Nanobody replacements against a Pseudomonadaceae response regulator receiver domain

The target is a response regulator receiver domain-containing protein from Pseudomonadaceae: MKKVLLIDDDDDILIEVQEVISGLGFACYCAASVDAAIGEVKMHPDLDLIISDLRLPDQSGLRLLQLLAAENTSARSIPVIITSGHADRDDVVNLFRNGAVDFLPKPIHYEHLVALLGKMFPTHQMT

The starting binder, a nanobody numbered sequentially along its chain, is: QVQLVESGGGLVQAGGSLRLSCAASGFTFSDWAMHWYRQAPGKEREWVAAINAGGDATHYADSVKGRFTISRDNAKNTVYLQMNSLKPEDTAVYYCNVLVIDEDGSVEDYWGQGTQVTVSA

Predicted structure:
């Protein structure tokens, strides 16, 4: 079973997107802050994907990437996808310079999640 | 005009190697992450590898880990896929891909025309 960490400070988004990801047959963990996300990474070193909001209350998505790089090689190897709005172009570019490898535009639609997860995990049987 | 042009495909025997290149133009190549995808006949297109803008973070699909290496040369606006220990199931058209946000905030998804890789038993 593939394991996803979803990071967003909006509890309604976490609940809605977690239900979609879990319904597709993934284990989905949630964090509402950078500090909580690092805690989840330490608890689950076998995470397959991180989907993070660009803007978080305690720190930026840049700080998340820096902390992941400092943890160890295992945490560095987890792909990070940034969720962002249209006005975030320069911030997304900066995150791509710092380790992020893709982004998912907001609002996050079911079809976009299915397409993203299906492309990244083609051997995973989604339900 | 954004252009992605793949090259380096061909016919190779199982166990062999190929190096694919993707020449990029029409956007600021060094700002964006790059991806390789592949599509076998009658199959859905599948992700193969990703590399961040700086080239220091790479990720691979499970089916290619340990055999394929993605790299980039930002001075040449080129992304590479080194494919070693090739198997018949690696036979596909290989595409490079970039997803960008334009200055007006529009999300644009660009694909190359692809290069054929054929691995014979």

All structures and binding effects here are model predictions, so experiments might show something different.

Round 1. Binder Ala33, in CDR1, rests against target Phe96 and Val101. What does A33P do to the strength of the complex? Prediction: It strengthens it. Proline keeps both contacts. Its compact, nonpolar ring probably suits these hydrophobic neighbors and may also stiffen the loop. This variant becomes the incumbent, the design that the next round builds on and is compared with.

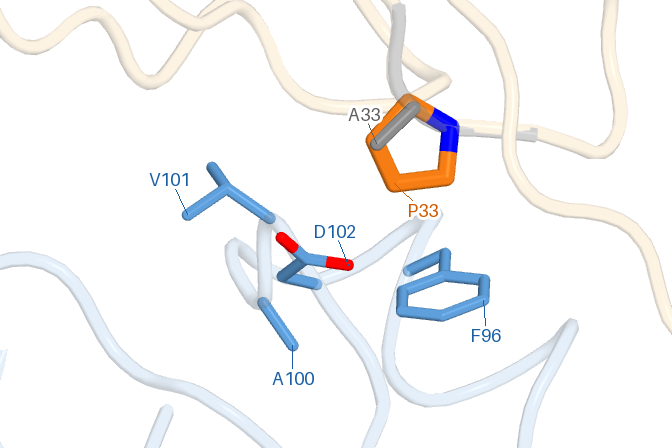
A33P, with the old side chain in gray, the new one in orange, and target residues Phe96, Ala100, Val101 and Asp102 in blue. Only one of the repeated predictions is pictured each time, with dashes for its possible hydrogen bonds; some don't hold up in repeat predictions, and the text doesn't count them.

Round 2. Binder Thr58, in CDR2, has no consistent contact with the target. What does T58M do to the binder's affinity? Prediction: It lowers it. Methionine makes no consistent contact either, so the interface offers no explanation. The cause may lie within the nanobody itself. The incumbent keeps Thr58.

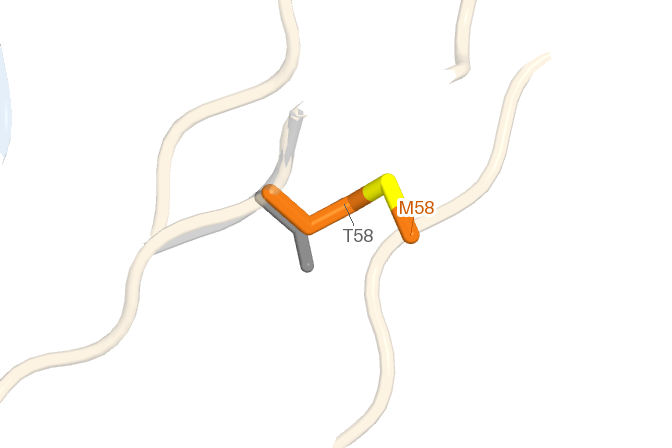
T58M, with no target residue near enough to be drawn.

Round 3. Binder Ala57, in CDR2, lies against target Gly99, while binder Asp102, in CDR3, only grazes target Arg89. Does A57V/D102E raise, lower or preserve binding? Prediction: It raises it. The new side chains have the same partners as the old. Valine may cover the backbone at Gly99 more fully, and glutamate keeps a negative charge near Arg89, but neither can be credited alone. Both replacements join the incumbent.

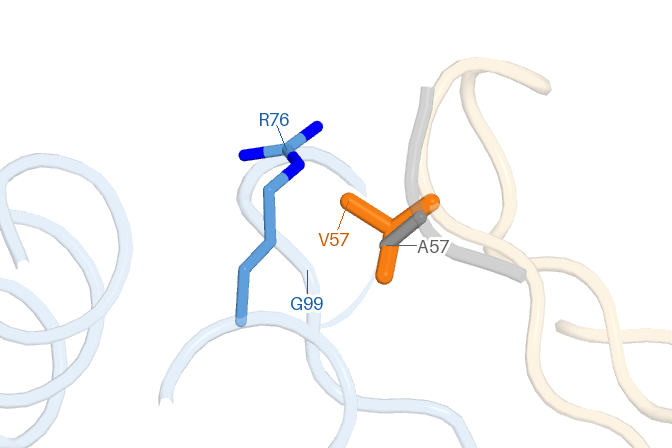
A57V beside target Arg76 and Gly99.

Round 4. Binder Asn52, in CDR2, hydrogen-bonds to the backbone of target Phe96 and Arg97 and sits against Gly99. If N52Y is introduced, is binding expected to drop? Prediction: Yes, steeply. The variant has no reliable bound arrangement, so its contacts are unknown. Tyrosine probably cannot reproduce the bonds that a short amide makes so close to the target's main chain. Asn52 stays.

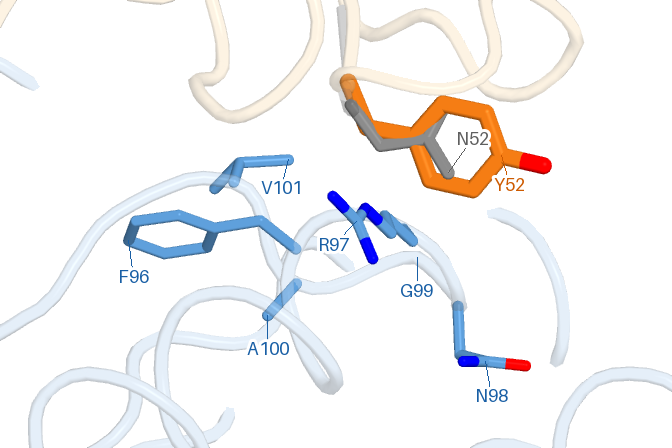
N52Y beside the target stretch from Phe96 to Val101.

Round 5. Binder Pro33 touches target Phe96 and Val101, and binder Asn52 bonds to the backbone of target Phe96 and Arg97. Does binding rise after P33W/N52V? Prediction: No, it falls sharply, and the binder cannot be placed with confidence. Valine has no side-chain group for hydrogen bonding, and tryptophan may be too large for the space proline fills. Either could be responsible, and neither is kept.

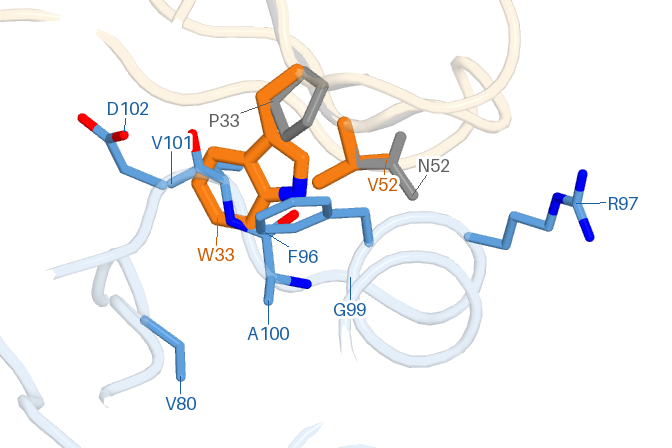
P33W/N52V laid onto the earlier design's pose, near target Phe96, Arg97, Gly99 and Val101.

Round 6. Binder Asp31, in CDR1, touches target Val93 and forms a salt bridge with Arg97. Binder Ala53, in CDR2, nestles against target Phe96 and Arg97, with a backbone-to-backbone hydrogen bond to Phe96. Is D31E/A53L harmful or helpful to the complex? Prediction: Very harmful, leaving no trustworthy binding geometry. Glutamate preserves the charge, so suspicion falls more on leucine crowding a spot where the backbones meet, though this round cannot separate the two. The incumbent is unchanged.

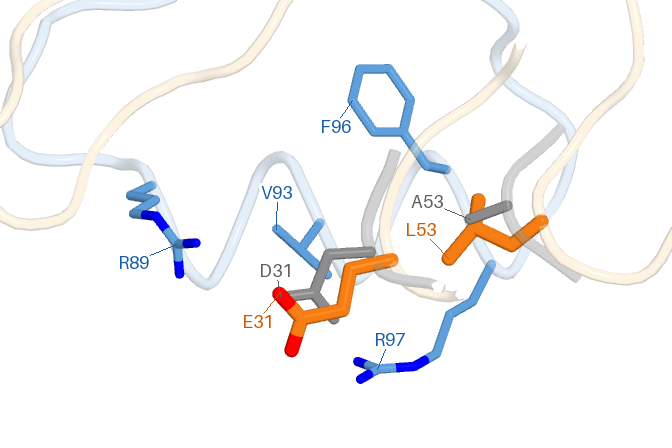
D31E/A53L with target Arg89, Val93, Phe96 and Arg97.

Round 7. Binder Ile101, in CDR3, contacts target Arg89, Val92 and Phe103, and its backbone hydrogen-bonds to Arg89. What does I101V do to the strength of the complex? Prediction: It weakens it greatly. Valine retains the hydrogen bond and the contacts with Arg89 and Phe103, but loses Val92. Isoleucine's shape apparently fills this hydrophobic patch in a way that matters, even though valine is just one carbon smaller. Ile101 stays.

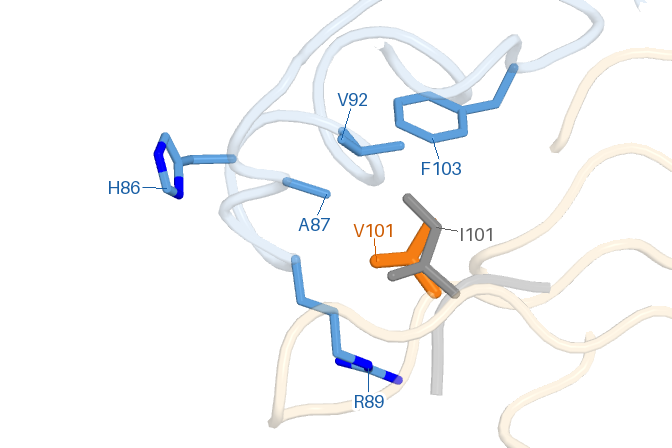
I101V among target His86, Arg89, Val92 and Phe103.

Round 8. Binder Asn52 lies against target Gly99 and bonds to the backbone of Phe96 and Arg97. What does N52E do to the binder's affinity? Prediction: It lowers it drastically, and no dependable complex emerges. Asparagine can donate hydrogen bonds to backbone carbonyls, whereas charged glutamate cannot and is also longer. Polarity alone seems insufficient here. The replacement is discarded.

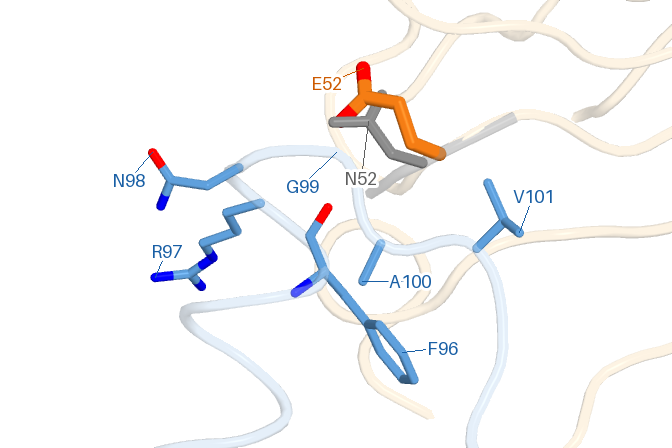
N52E near target Phe96, Arg97, Asn98 and Gly99.

Round 9. Binder Ala53 touches target Phe96 and Arg97, its main chain bonded to that of Phe96. Does A53F raise, lower or preserve binding? Prediction: It lowers it severely, with the binder's position left uncertain. This replacement stands alone, so position 53 is evidently sensitive in its own right. An aromatic ring probably holds the two backbones apart, which also fits the leucine result in round 6. Ala53 stays.

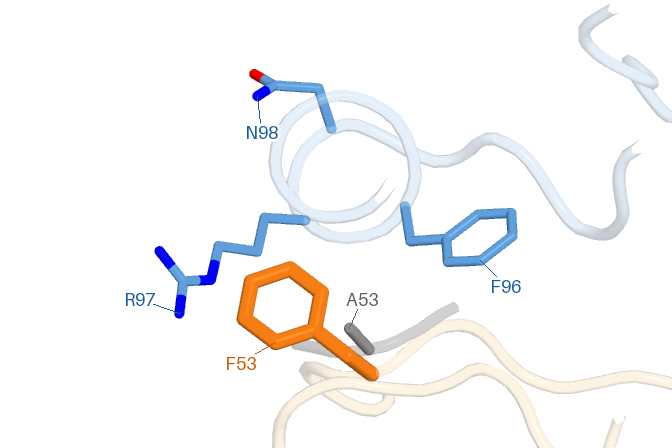
A53F beside target Phe96, Arg97 and Asn98.

Round 10. Binder Ile101 contacts target Arg89, Val92 and Phe103, while binder Glu103, also in CDR3, just brushes target Arg89. If I101L/E103G is introduced, is binding expected to drop? Prediction: Yes, by a wide margin. Leucine keeps the backbone bond to Arg89 and touches Arg89 and Phe103 but, like valine, misses Val92. That suggests shape matters as well as size. Glycine remains at the fringe of Arg89, and its lost charge or added flexibility may share the blame. Neither is carried forward.

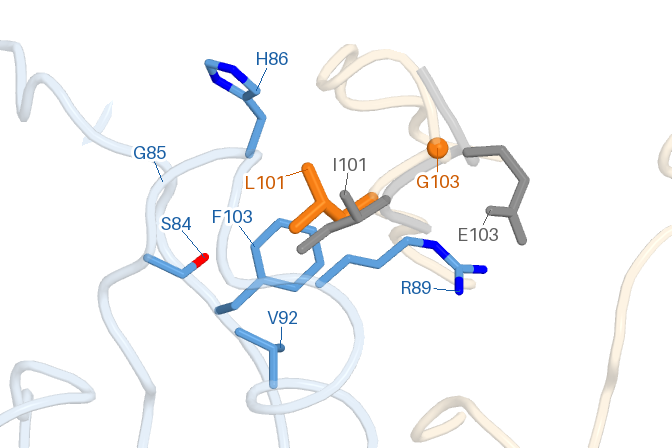
I101L/E103G with target His86, Arg89, Val92 and Phe103.

Round 11. Binder Pro33 rests on target Phe96 and Val101, and binder Gly105, in CDR3, hydrogen-bonds through its backbone to target His86. Does binding rise after P33S/G105Y? Prediction: No, it falls a long way, and the modelled placement is unreliable. Serine brings a hydroxyl to a nonpolar site, while tyrosine may disturb a loop shape that depends on glycine. Their effects cannot be told apart, and the incumbent stands.

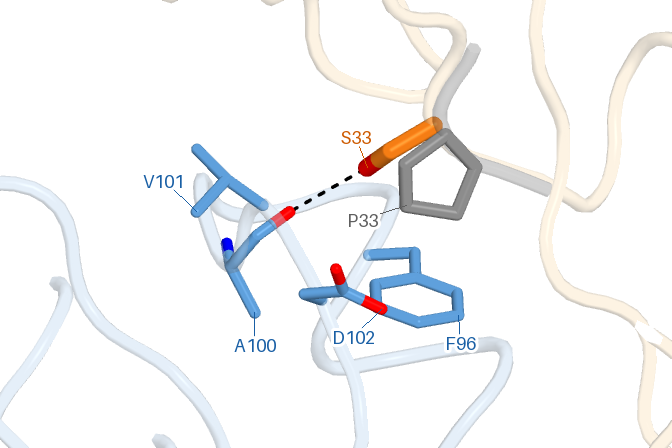
P33S near target Phe96, Ala100, Val101 and Asp102.

Round 12. Binder Ala53 sits against target Phe96 and Arg97, and binder Glu102 makes only glancing contact with target Arg89. Is A53D/E102Y harmful or helpful to the complex? Prediction: Strongly harmful, with no credible bound arrangement. Aspartate might seem a good partner for Arg97, but like leucine and phenylalanine it probably needs more room than this site allows. The loss of a negative charge near Arg89 could also contribute. Both are dropped.

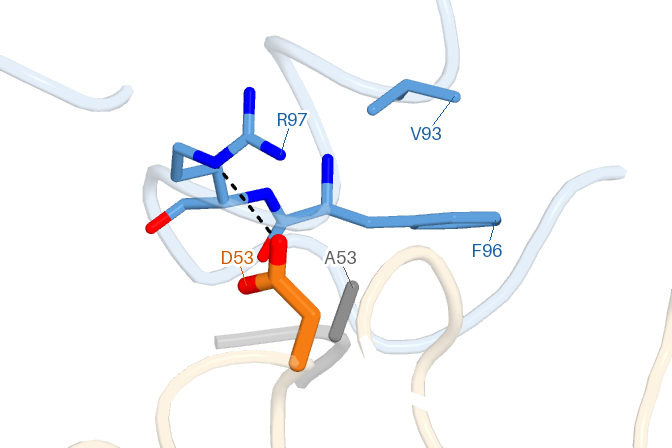
A53D beside target Val93, Phe96 and Arg97.

Round 13. Binder Trp32, in CDR1, spans target Arg89, Val93 and Phe96, and binder Pro33 meets target Phe96 and Val101. What does W32L/P33V do to the strength of the complex? Prediction: It weakens it. Valine keeps proline's partners, but leucine only skims Phe96, and the binder shifts. Binder Asn52 loses Gly99 and its bond to Phe96, binder His35 leaves target Asp102, and binder Asp62 approaches the like-charged target Asp48. Binder Leu99 and Ile101 gain contacts with target Asp102 and Val93, respectively, apparently without making up the loss. Removing the aromatic ring may unseat the loop, although valine could play a part. The incumbent remains.

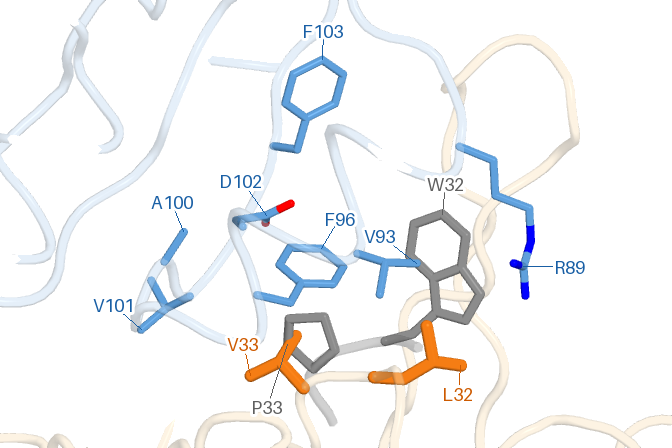
W32L/P33V with target Arg89, Val93, Phe96 and Val101.

Round 14. Binder Pro33 contacts target Phe96 and Val101, while binder Ile51, in CDR2, hardly reaches target Val101. What does P33I/I51G do to the binder's affinity? Prediction: It lowers it markedly, and how the variant would dock is unclear. Isoleucine may crowd position 33. Residue 51 usually points into a nanobody's core, so glycine there could loosen the support for Asn52 and Ala53. Neither explanation is tested alone, and neither replacement is kept.

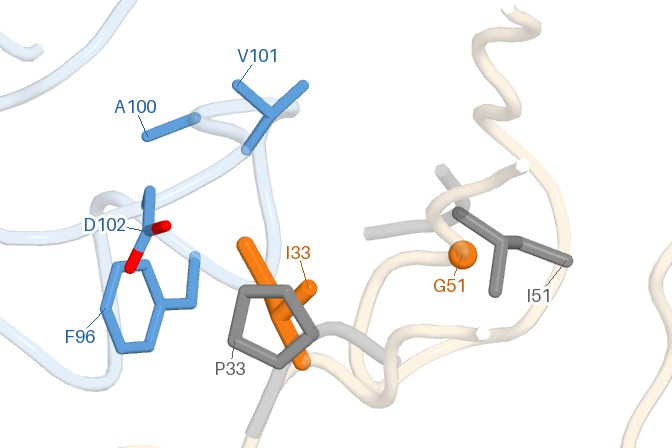
P33I/I51G near target Phe96, Ala100, Val101 and Asp102.

Round 15. Binder Asn52 bonds to the main chain of target Phe96 and Arg97 and touches Gly99. Does N52W raise, lower or preserve binding? Prediction: It lowers it heavily, with no convincing placement on the target. Tryptophan can donate a hydrogen bond, but from a bulky, rigid ring. Together with tyrosine, valine and glutamate, this suggests that the site needs both asparagine's size and its bonding geometry. Asn52 stays.

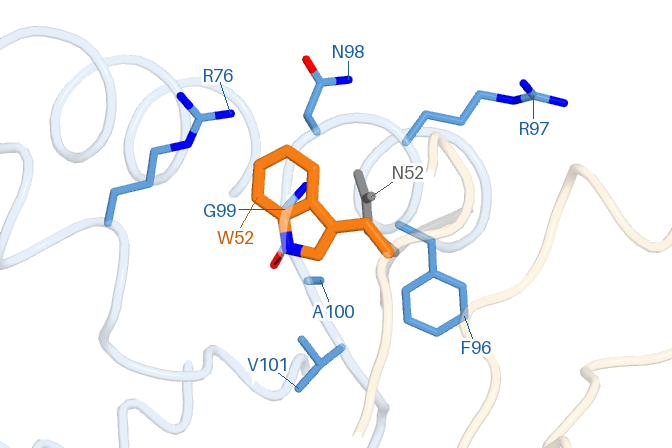
N52W near target Arg76 and the stretch from Phe96 to Val101.

Round 16. Binder Trp32 lies across target Arg89, Val93 and Phe96. If W32F is introduced, is binding expected to drop? Prediction: No, it rises. Phenylalanine keeps Val93 and Phe96 and gives up Arg89, which now forms a salt bridge with binder Asp31. The smaller ring probably leaves room for that pairing while preserving the packing that the leucine variant lost in round 13. This variant becomes the incumbent.

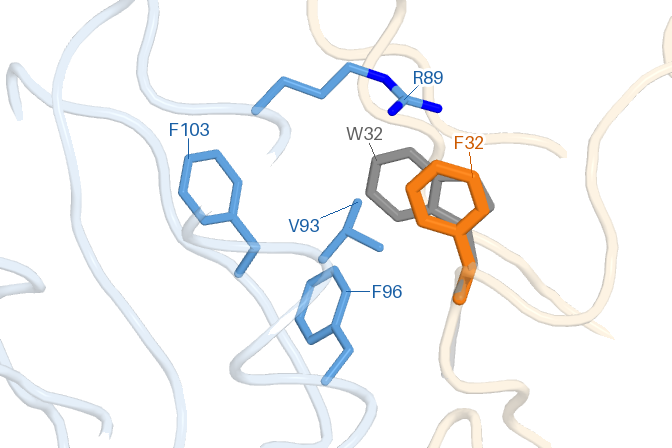
W32F with target Arg89, Val93, Phe96 and Phe103.

The best design overall carries W32F/A33P/A57V/D102E. It is predicted to bind far better than the starting nanobody, and its interface is modelled with confidence. Its sequence is: QVQLVESGGGLVQAGGSLRLSCAASGFTFSDFPMHWYRQAPGKEREWVAAINAGGDVTHYADSVKGRFTISRDNAKNTVYLQMNSLKPEDTAVYYCNVLVIEEDGSVEDYWGQGTQVTVSA

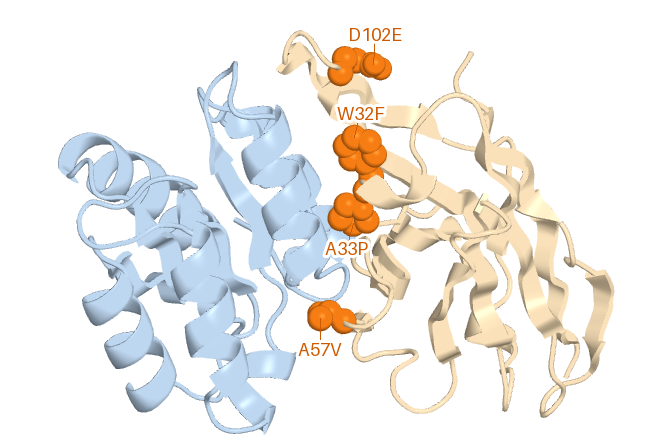
The whole final complex, with the target in pale blue, the binder in pale orange and the side chains that differ from the start as orange spheres.

What does this target want from a binder? The predictions favor close, nonpolar packing on target Val92, Val93, Phe96, Val101 and Phe103. On the binder, that means an aromatic ring at 32, preferably phenylalanine, a compact proline at 33, and isoleucine at 101, the only residue tried there that reaches Val92. Around target Phe96 to Gly99, they favor asparagine at binder position 52 and alanine at 53, both hydrogen-bonded to the target's backbone. Binder Asp31 supplies a negative charge for target Arg89 and Arg97, while binder Val57 and Glu102 are supported only as a pair.

Other modelled contacts go untested. Binder His35 and His59 bond to the backbone of target Val101 and Ser77, and binder Leu99 and Val107 cover target Phe103. In the binder's framework, Tyr37, Glu46 and Trp47 meet the target between Lys119 and Pro122, and Asp62 pairs with target Lys2.

The predictions argue most clearly against replacing binder Asn52, enlarging Ala53 or exchanging Ile101 for even a close relative. They also disfavor methionine at binder position 58 and, on the weaker evidence of paired replacements, giving up Pro33, Ile51, Glu103 or Gly105.